# Nanobody substitutions against ribosomal protein uS9

The target is bacterial small ribosomal subunit protein uS9.

Target sequence: MEKTNALGRRKEATARVNILHGEGSGKFTINGEDYKKYFPQGIYQLIIEQPFKILGLEGRYDFTANTRGGGVKGQAEAIRLGISRALIAINPEYRSLLKKSGLLTRDPRVVERKKPGKKKARKSFQFSKR

Starting nanobody, numbered sequentially: QVQLQESGGGLVQAGGSLRLSCAASGTLFNILFEGWYRQAPGKEREFVAAIFSNGDTDYADSVKGRFTISRDNAKNTVYLQMNSLKPEDTAVYYCAVIKIGRDYLDLKAYWGQGTQVTVSS

Backbone model:
């Protein structure tokens, strides 16, 4: 079975992610369980799905992840980073879109600081003197 | 909730050009990027081009130098100018909008219905 692996980290959480190359059924397994069972809260399921949505790869790949440490949110974010890195290893051209979409950072504070709702509200860049 | 309407597809000879349009309506705040994807018969859907809210663009290697994505904010419309078309570009082209949630933990993808582009040799 062909697979591609990568590591992700967030705070004290670590994840080793393996993306399986064959025809995928969208099966995601975390620590031996289906991902919706491991993360019953929908927000963490959405976090894990983000790299596939951004790249238009929903349903294309299956993955397994082994995660340790940290809390539930940290583990979900560690898995997301591991998925992103594994996808880049499969196709390096994915790096640019994932990076610009904010999925290659370990620090969610950077993402929050770049939460540009006002700046992104259809208008051109606002001037600022601060 | 976002509605997307693609237009501009059609049949064109190799070496020709087409311009696709994607008109967006609905709740258009907090957009991370708008983009184009395509799916050829018997193949997986693939990314083509994106334009981010800050104006940055990104392209698949297979289309760099031939395709240009642009946006008209007054019309809430994104364009894909496709030049030097090849038979390999034949596919259904889909417009997408990726919106970000309040805390960047929730991305939502909205898709158009697709427009057929056929490039004859």
């Amino acid at each position: 079975m062909e697979k591609t692996n990568a590591l992700g980290r967030r705070k004290e959480a670590t994840a080793r992610v393996n993306i399986l190359h064959g025809e995928g059924s969208g099966k995601f397994t975390i620590n031996g369980e289906d991902y919706k069972k491991y993360f019953p809260q929908g927000i963490y399921q959405l976090i894990i799905e983000q790299p596939f949505k951004i790249l238009g790869l929903e349903g294309r790949y299956d993955f397994t992840a082994n995660t340790r440490g940290g809390g539930v949110k940290g583990q979900a974010e560690a898995i997301r980073l591991g998925i992103s890195r594994a996808l880049i290893a499969i196709n390096p051209e994915y790096r640019s879109l994932l990076k610009k979409s904010g999925l290659l950072t370990r620090d969610p504070r950077v993402v929050e600081r770049k939460k540009p709702g006002k700046k992104k509200a259809r208008k051109s860049f606002q001037f600022s003197k601060r | 909730q976002v509605q997307l309407q693609e237009s501009g597809g059609g049949l064109v000879q190799a070496g020709g050009s087409l311009r696709l349009s994607c008109a967006a309506s609905g709740t258009l705040f907090n957009i991370l990027f708008e983009g184009w994807y395509r799916q050829a018969p018997g193949k997986e859907r693939e990314f083509v081009a994106a334009i981010f809210s800050n104006g940055d663009t990104d392209y698949a290697d297979s289309v760099k130098g031939r395709f240009t994505i642009s946006r008209d904010n007054a019309k809430n419309t994104v364009y894909l100018q496709m030049n030097s078309l090849k038979p390999e570009d034949t596919a259904v082209y889909y417009c997408a909008v990726i919106k970000i949630g309040r805390d960047y933990l929730d991305l939502k993808a909205y898709w158009g219905q697709g427009t057929q582009v056929t490039v004859s040799s």

Every structure and binding outcome here is a computational prediction, not a measurement.

## Mutant 1

Q: The starting design is the current lead. Its CDR1 residue L32 rests against target S101. What does L32Y do?

A: Computed binding goes down sharply, and no reliable complex is predicted. The rigid ring may be too bulky for this spot.

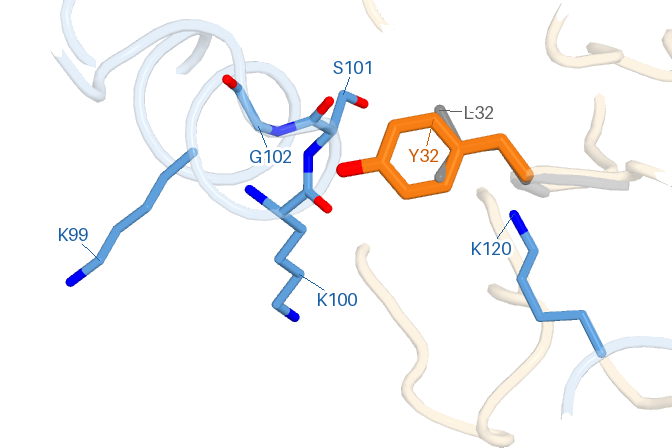
L32Y overlaid on the earlier pose near target K100 and S101, with the old side chain gray, the new one orange and target residues blue. These views use one predicted model apiece and draw its polar contacts as dashes; the text follows the consensus of the predictions, so the two can differ.

## Mutant 2

Q: D103, in CDR3, makes no consistent contact with the target. How does D103V fare?

A: Computed binding goes down. Valine only grazes target R109, and the lost negative charge may have helped near this basic stretch.

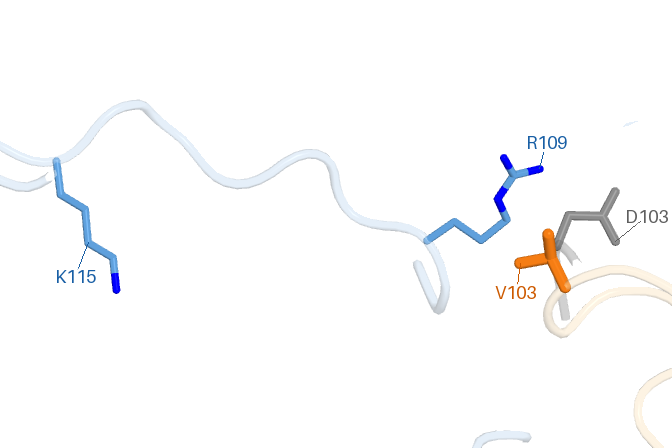
D103V with target R109 and K115.

## Mutant 3

Q: In CDR2, F52 lies against target L97 and K100, while CDR3's R102 brushes target K115. What follows from F52Q+R102D?

A: Computed binding drops steeply, leaving no trustworthy placement. Replacing a hydrophobic ring with a polar amide is a plausible cause, but the charge reversal could contribute.

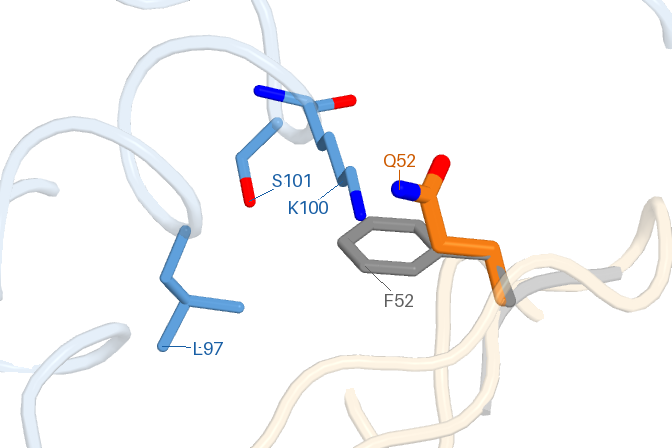
F52Q overlaid on the earlier pose, with target L97, K100 and S101.

## Mutant 4

Q: CDR3's Y104 lightly touches target Q50 and R80. What happens with Y104W?

A: Computed binding holds about level, so the current lead stays. Tryptophan still skims target Q50, suggesting that a larger aromatic fits but adds little.

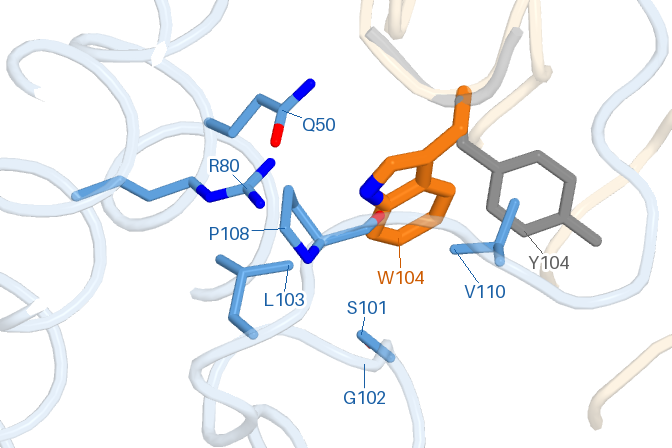
Y104W with target Q50 and R80.

## Mutant 5

Q: L105, in CDR3, sits against the target's helical I43 and I47, and its backbone hydrogen-bonds to target Q50. What does L105P do?

A: Computed binding goes up, and this mutant becomes the current lead. Proline keeps all three contacts, while the nanobody repositions and its L32 leaves target S101. The ring may stiffen CDR3 in a suitable shape.

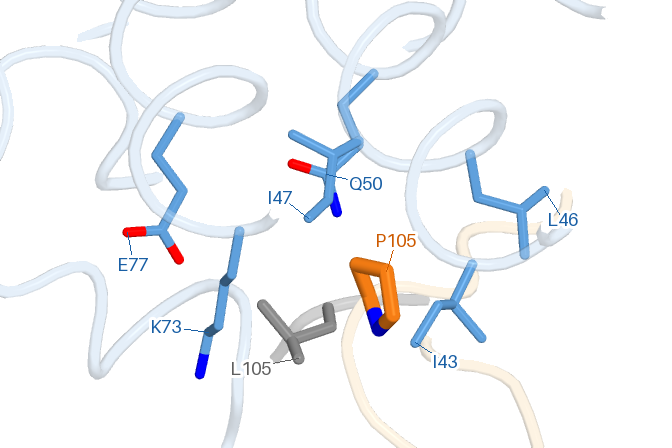
L105P with target I43, I47 and Q50.

## Mutant 6

Q: CDR3's L107 lies against target Q50 and I54, with a backbone hydrogen bond to target K53. Binder A109 grazes target E58. How does L107E+A109G fare?

A: The model finds no dependable complex, and computed binding goes far down. A charge against the target's hydrophobic I54 is probably costly, and glycine may loosen the loop, but their effects cannot be separated.

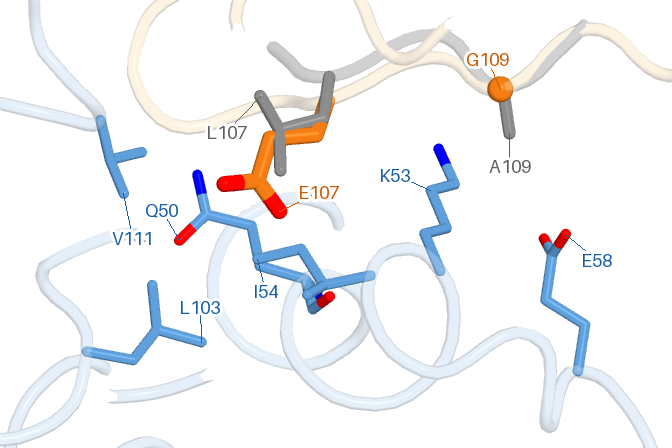
L107E+A109G overlaid on the earlier pose, with target Q50, K53, I54 and E58.

## Mutant 7

Q: In the current lead, Y104 hydrogen-bonds to target R80. What comes of Y104K?

A: Computed binding goes down. The bond disappears, and lysine only brushes target E112. A positive charge probably suits the neighborhood of target R80 less well than an aromatic ring.

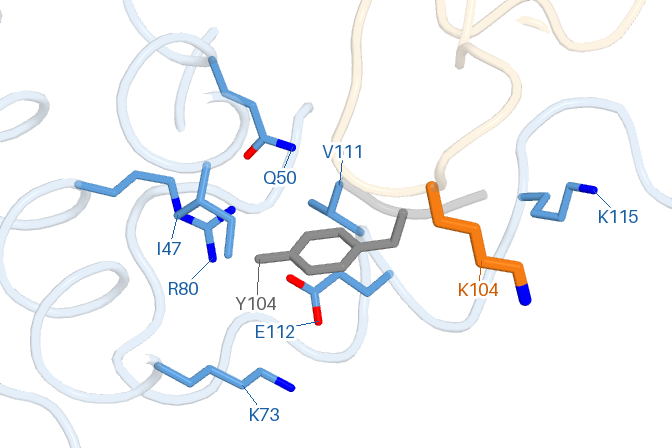
Y104K with target R80 and E112.

## Mutant 8

Q: Binder R102 now has no persistent target contact. What does R102K do?

A: Computed binding is essentially unchanged, and the current lead is kept. Lysine preserves the charge and likewise finds no lasting partner.

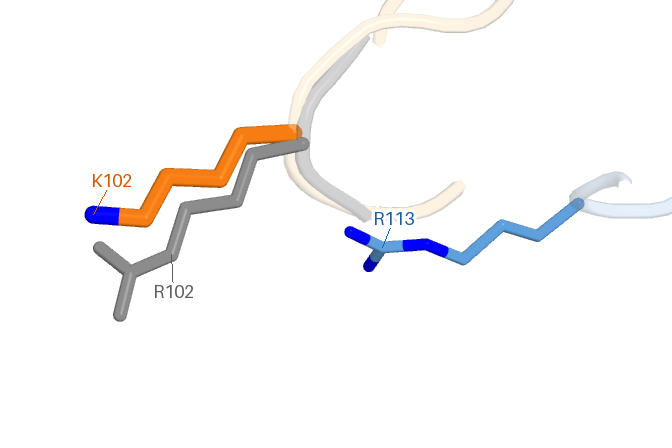
R102K with target R113.

## Mutant 9

Q: CDR1's F33 nestles against target I54 and L97, and binder Y104 bonds to target R80. What happens with F33R+Y104R?

A: Computed binding falls a long way, with no credible docking. Arginine seems ill suited to the hydrophobic partners of F33, though this pair alone cannot assign the loss.

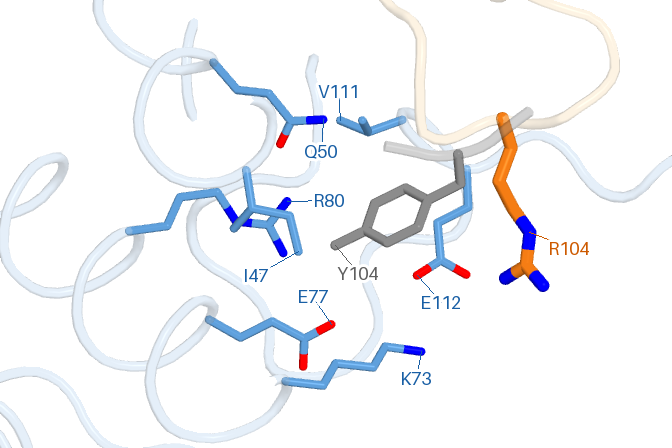
Y104R overlaid on the earlier pose, with target Q50, R80 and E112.

## Mutant 10

Q: Binder F52 leans on target L97 and K100. How does F52M fare?

A: Computed binding goes down sharply. Methionine keeps target K100 but loses L97. Since it is also hydrophobic, the site probably needs phenylalanine's broad, flat face.

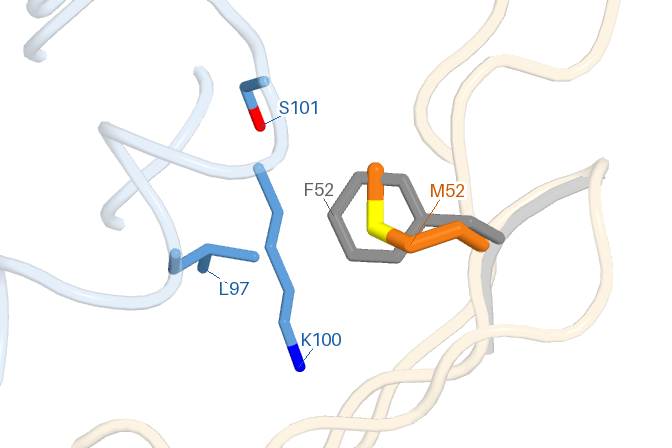
F52M with target L97 and K100.

## Mutant 11

Q: Binder Y104 hydrogen-bonds to target R80. What does Y104R do alone?

A: Down goes computed binding, though less than with F33R+Y104R. The nanobody shifts, and arginine merely skims target E112, as lysine did. The comparison implicates F33R in the pair's larger loss.

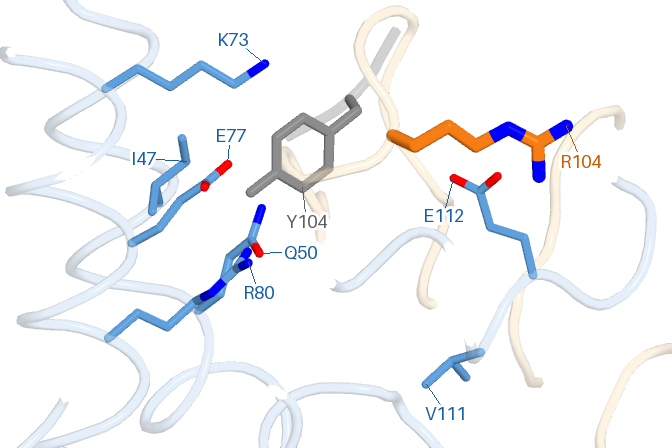
Y104R with target R80 and E112.

## Mutant 12

Q: Binder F33 contacts target I54 and L97, while Y104 bonds to target R80. What follows from F33L+Y104L?

A: Computed binding goes down. Binder L33 only grazes target L97 and S101, and L104 has no stable partner. The nanobody resettles, bringing its I98 against target I54. Leucine may lack the reach of either ring, but neither substitution is isolated.

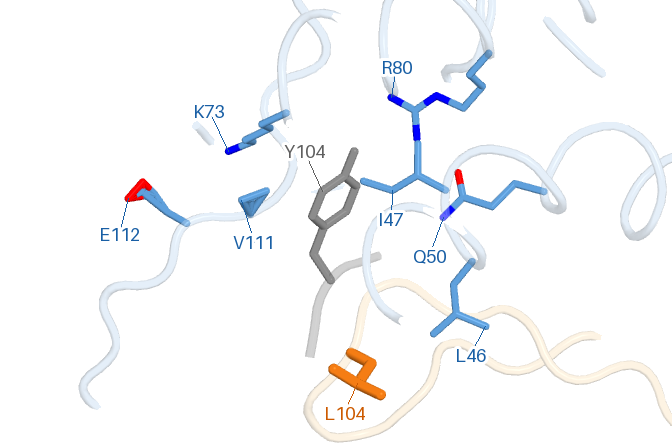
Y104L with target Q50, R80 and E112.

## Mutant 13

Q: Binder L32 now rests against target V110. What comes of L32M?

A: Computed binding rises, making this the current lead. The nanobody moves so that M32 meets target S101, and binder Y104 gains packing and a hydrogen bond with target Q50. A flexible, unbranched chain may fit where tyrosine's ring does not.

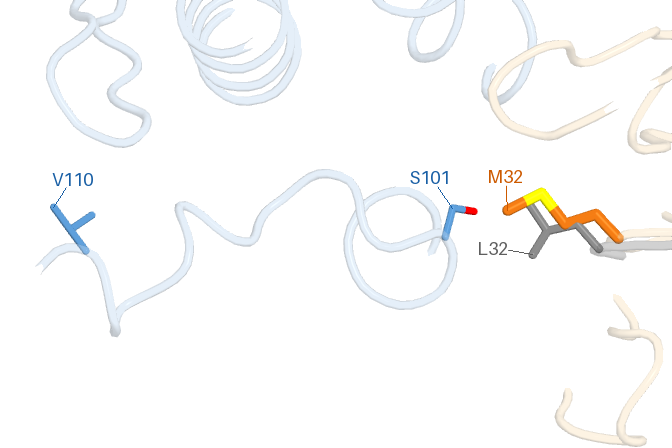
L32M with target S101 and V110.

## Mutant 14

Q: CDR1's F29 has no regular target contact. CDR2's D58 lies against target S96 and K100, hydrogen-bonding to S96 and the backbone of target L97. How does F29S+D58A fare?

A: Computed binding goes up, and both substitutions enter the current lead. Binder S29 makes no lasting contact, and A58 keeps the packing without the hydrogen bonds. Binder F52 gains target S101, the Y59 backbone bonds to target S96, and A60 meets target E93. Alanine may let CDR2 settle closer, although F29S could share the credit.

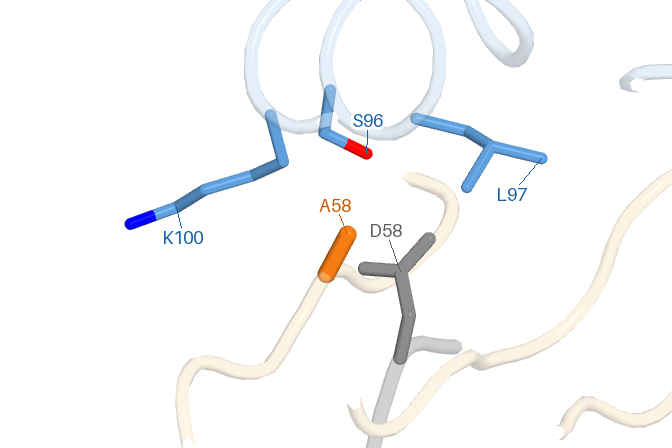
D58A with target S96, L97 and K100.

## Mutant 15

Q: Binder F33 still sits against target I54 and L97. What does F33Y do?

A: Computed binding declines. Tyrosine keeps target L97 but trades packing against target I54 for a hydrogen bond to its backbone. That bond apparently does not repay putting a hydroxyl into a hydrophobic patch.

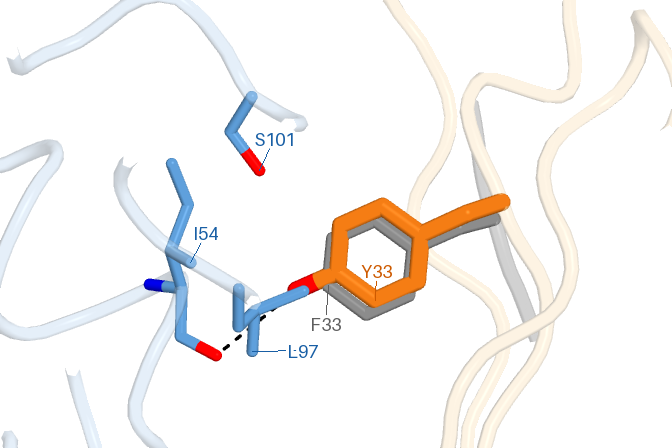
F33Y with target I54 and L97.

## Mutant 16

Q: Binder P105 contacts target I43 and I47, with a backbone hydrogen bond to target Q50. What happens with P105L?

A: Computed binding goes down. Leucine makes the same contacts, while the nanobody shifts and its D61 moves away from the like-charged target E93. These contacts do not explain the loss, which again suggests that proline helps through loop shape.

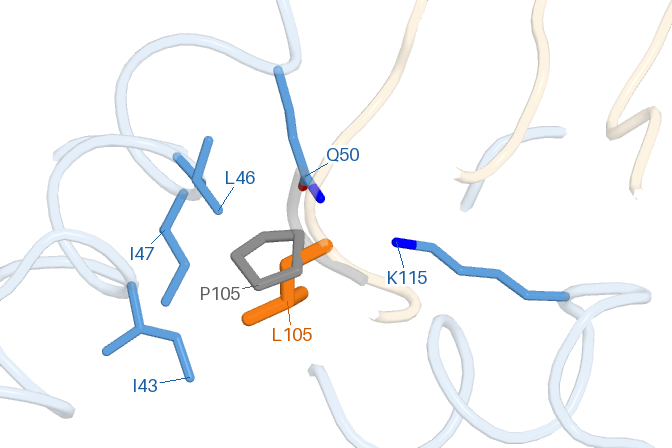
P105L with target I43, I47 and Q50.

The best design overall is mutant 14, carrying F29S+L32M+D58A+L105P. Its computed binding is far above that of the start, and its interface is predicted with confidence.

Final sequence: QVQLQESGGGLVQAGGSLRLSCAASGTLSNIMFEGWYRQAPGKEREFVAAIFSNGDTAYADSVKGRFTISRDNAKNTVYLQMNSLKPEDTAVYYCAVIKIGRDYPDLKAYWGQGTQVTVSS

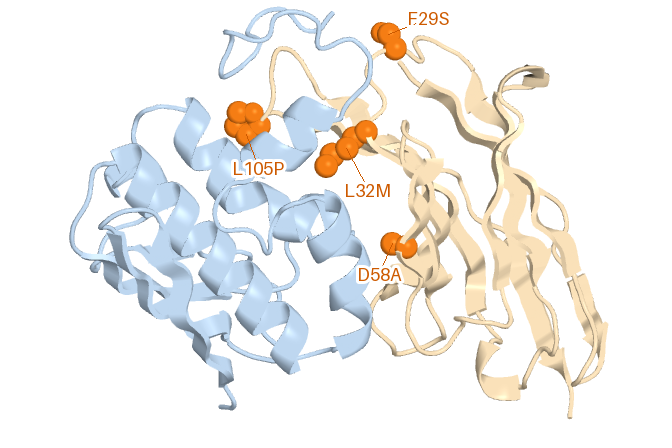
The final complex, with the target pale blue, the nanobody pale orange and side chains that differ from the start as orange spheres.

## What the predictions favor against uS9

The predictions favor hydrophobic cover for the target's helical I54 and L97, supplied by binder F33, F47, F52 and L107. Phenylalanine is preferred at binder positions 33 and 52, where even tyrosine and methionine, respectively, lower computed binding. Mutants that put a charge at 33 or 107 or an amide at 52 do very poorly, though each carries a second substitution.

In CDR3, proline at 105 is favored against target I43 and I47, and the loop's backbone bonds to target Q50 and K53. Position 104 does best with an aromatic and worse with a positive charge. Aspartate beats valine at 103, while 102 accepts arginine or lysine.

At binder position 32, flexible methionine is favored and tyrosine is best avoided. Alanine at 58 suits the surface at target S96 and K100, with the caveat that it is tested only alongside S29. The framework adds modelled hydrogen bonds from Y37 to the target's I54 backbone and from S62 to target E93, plus a salt bridge from E44 to target R60, though no mutant tests these.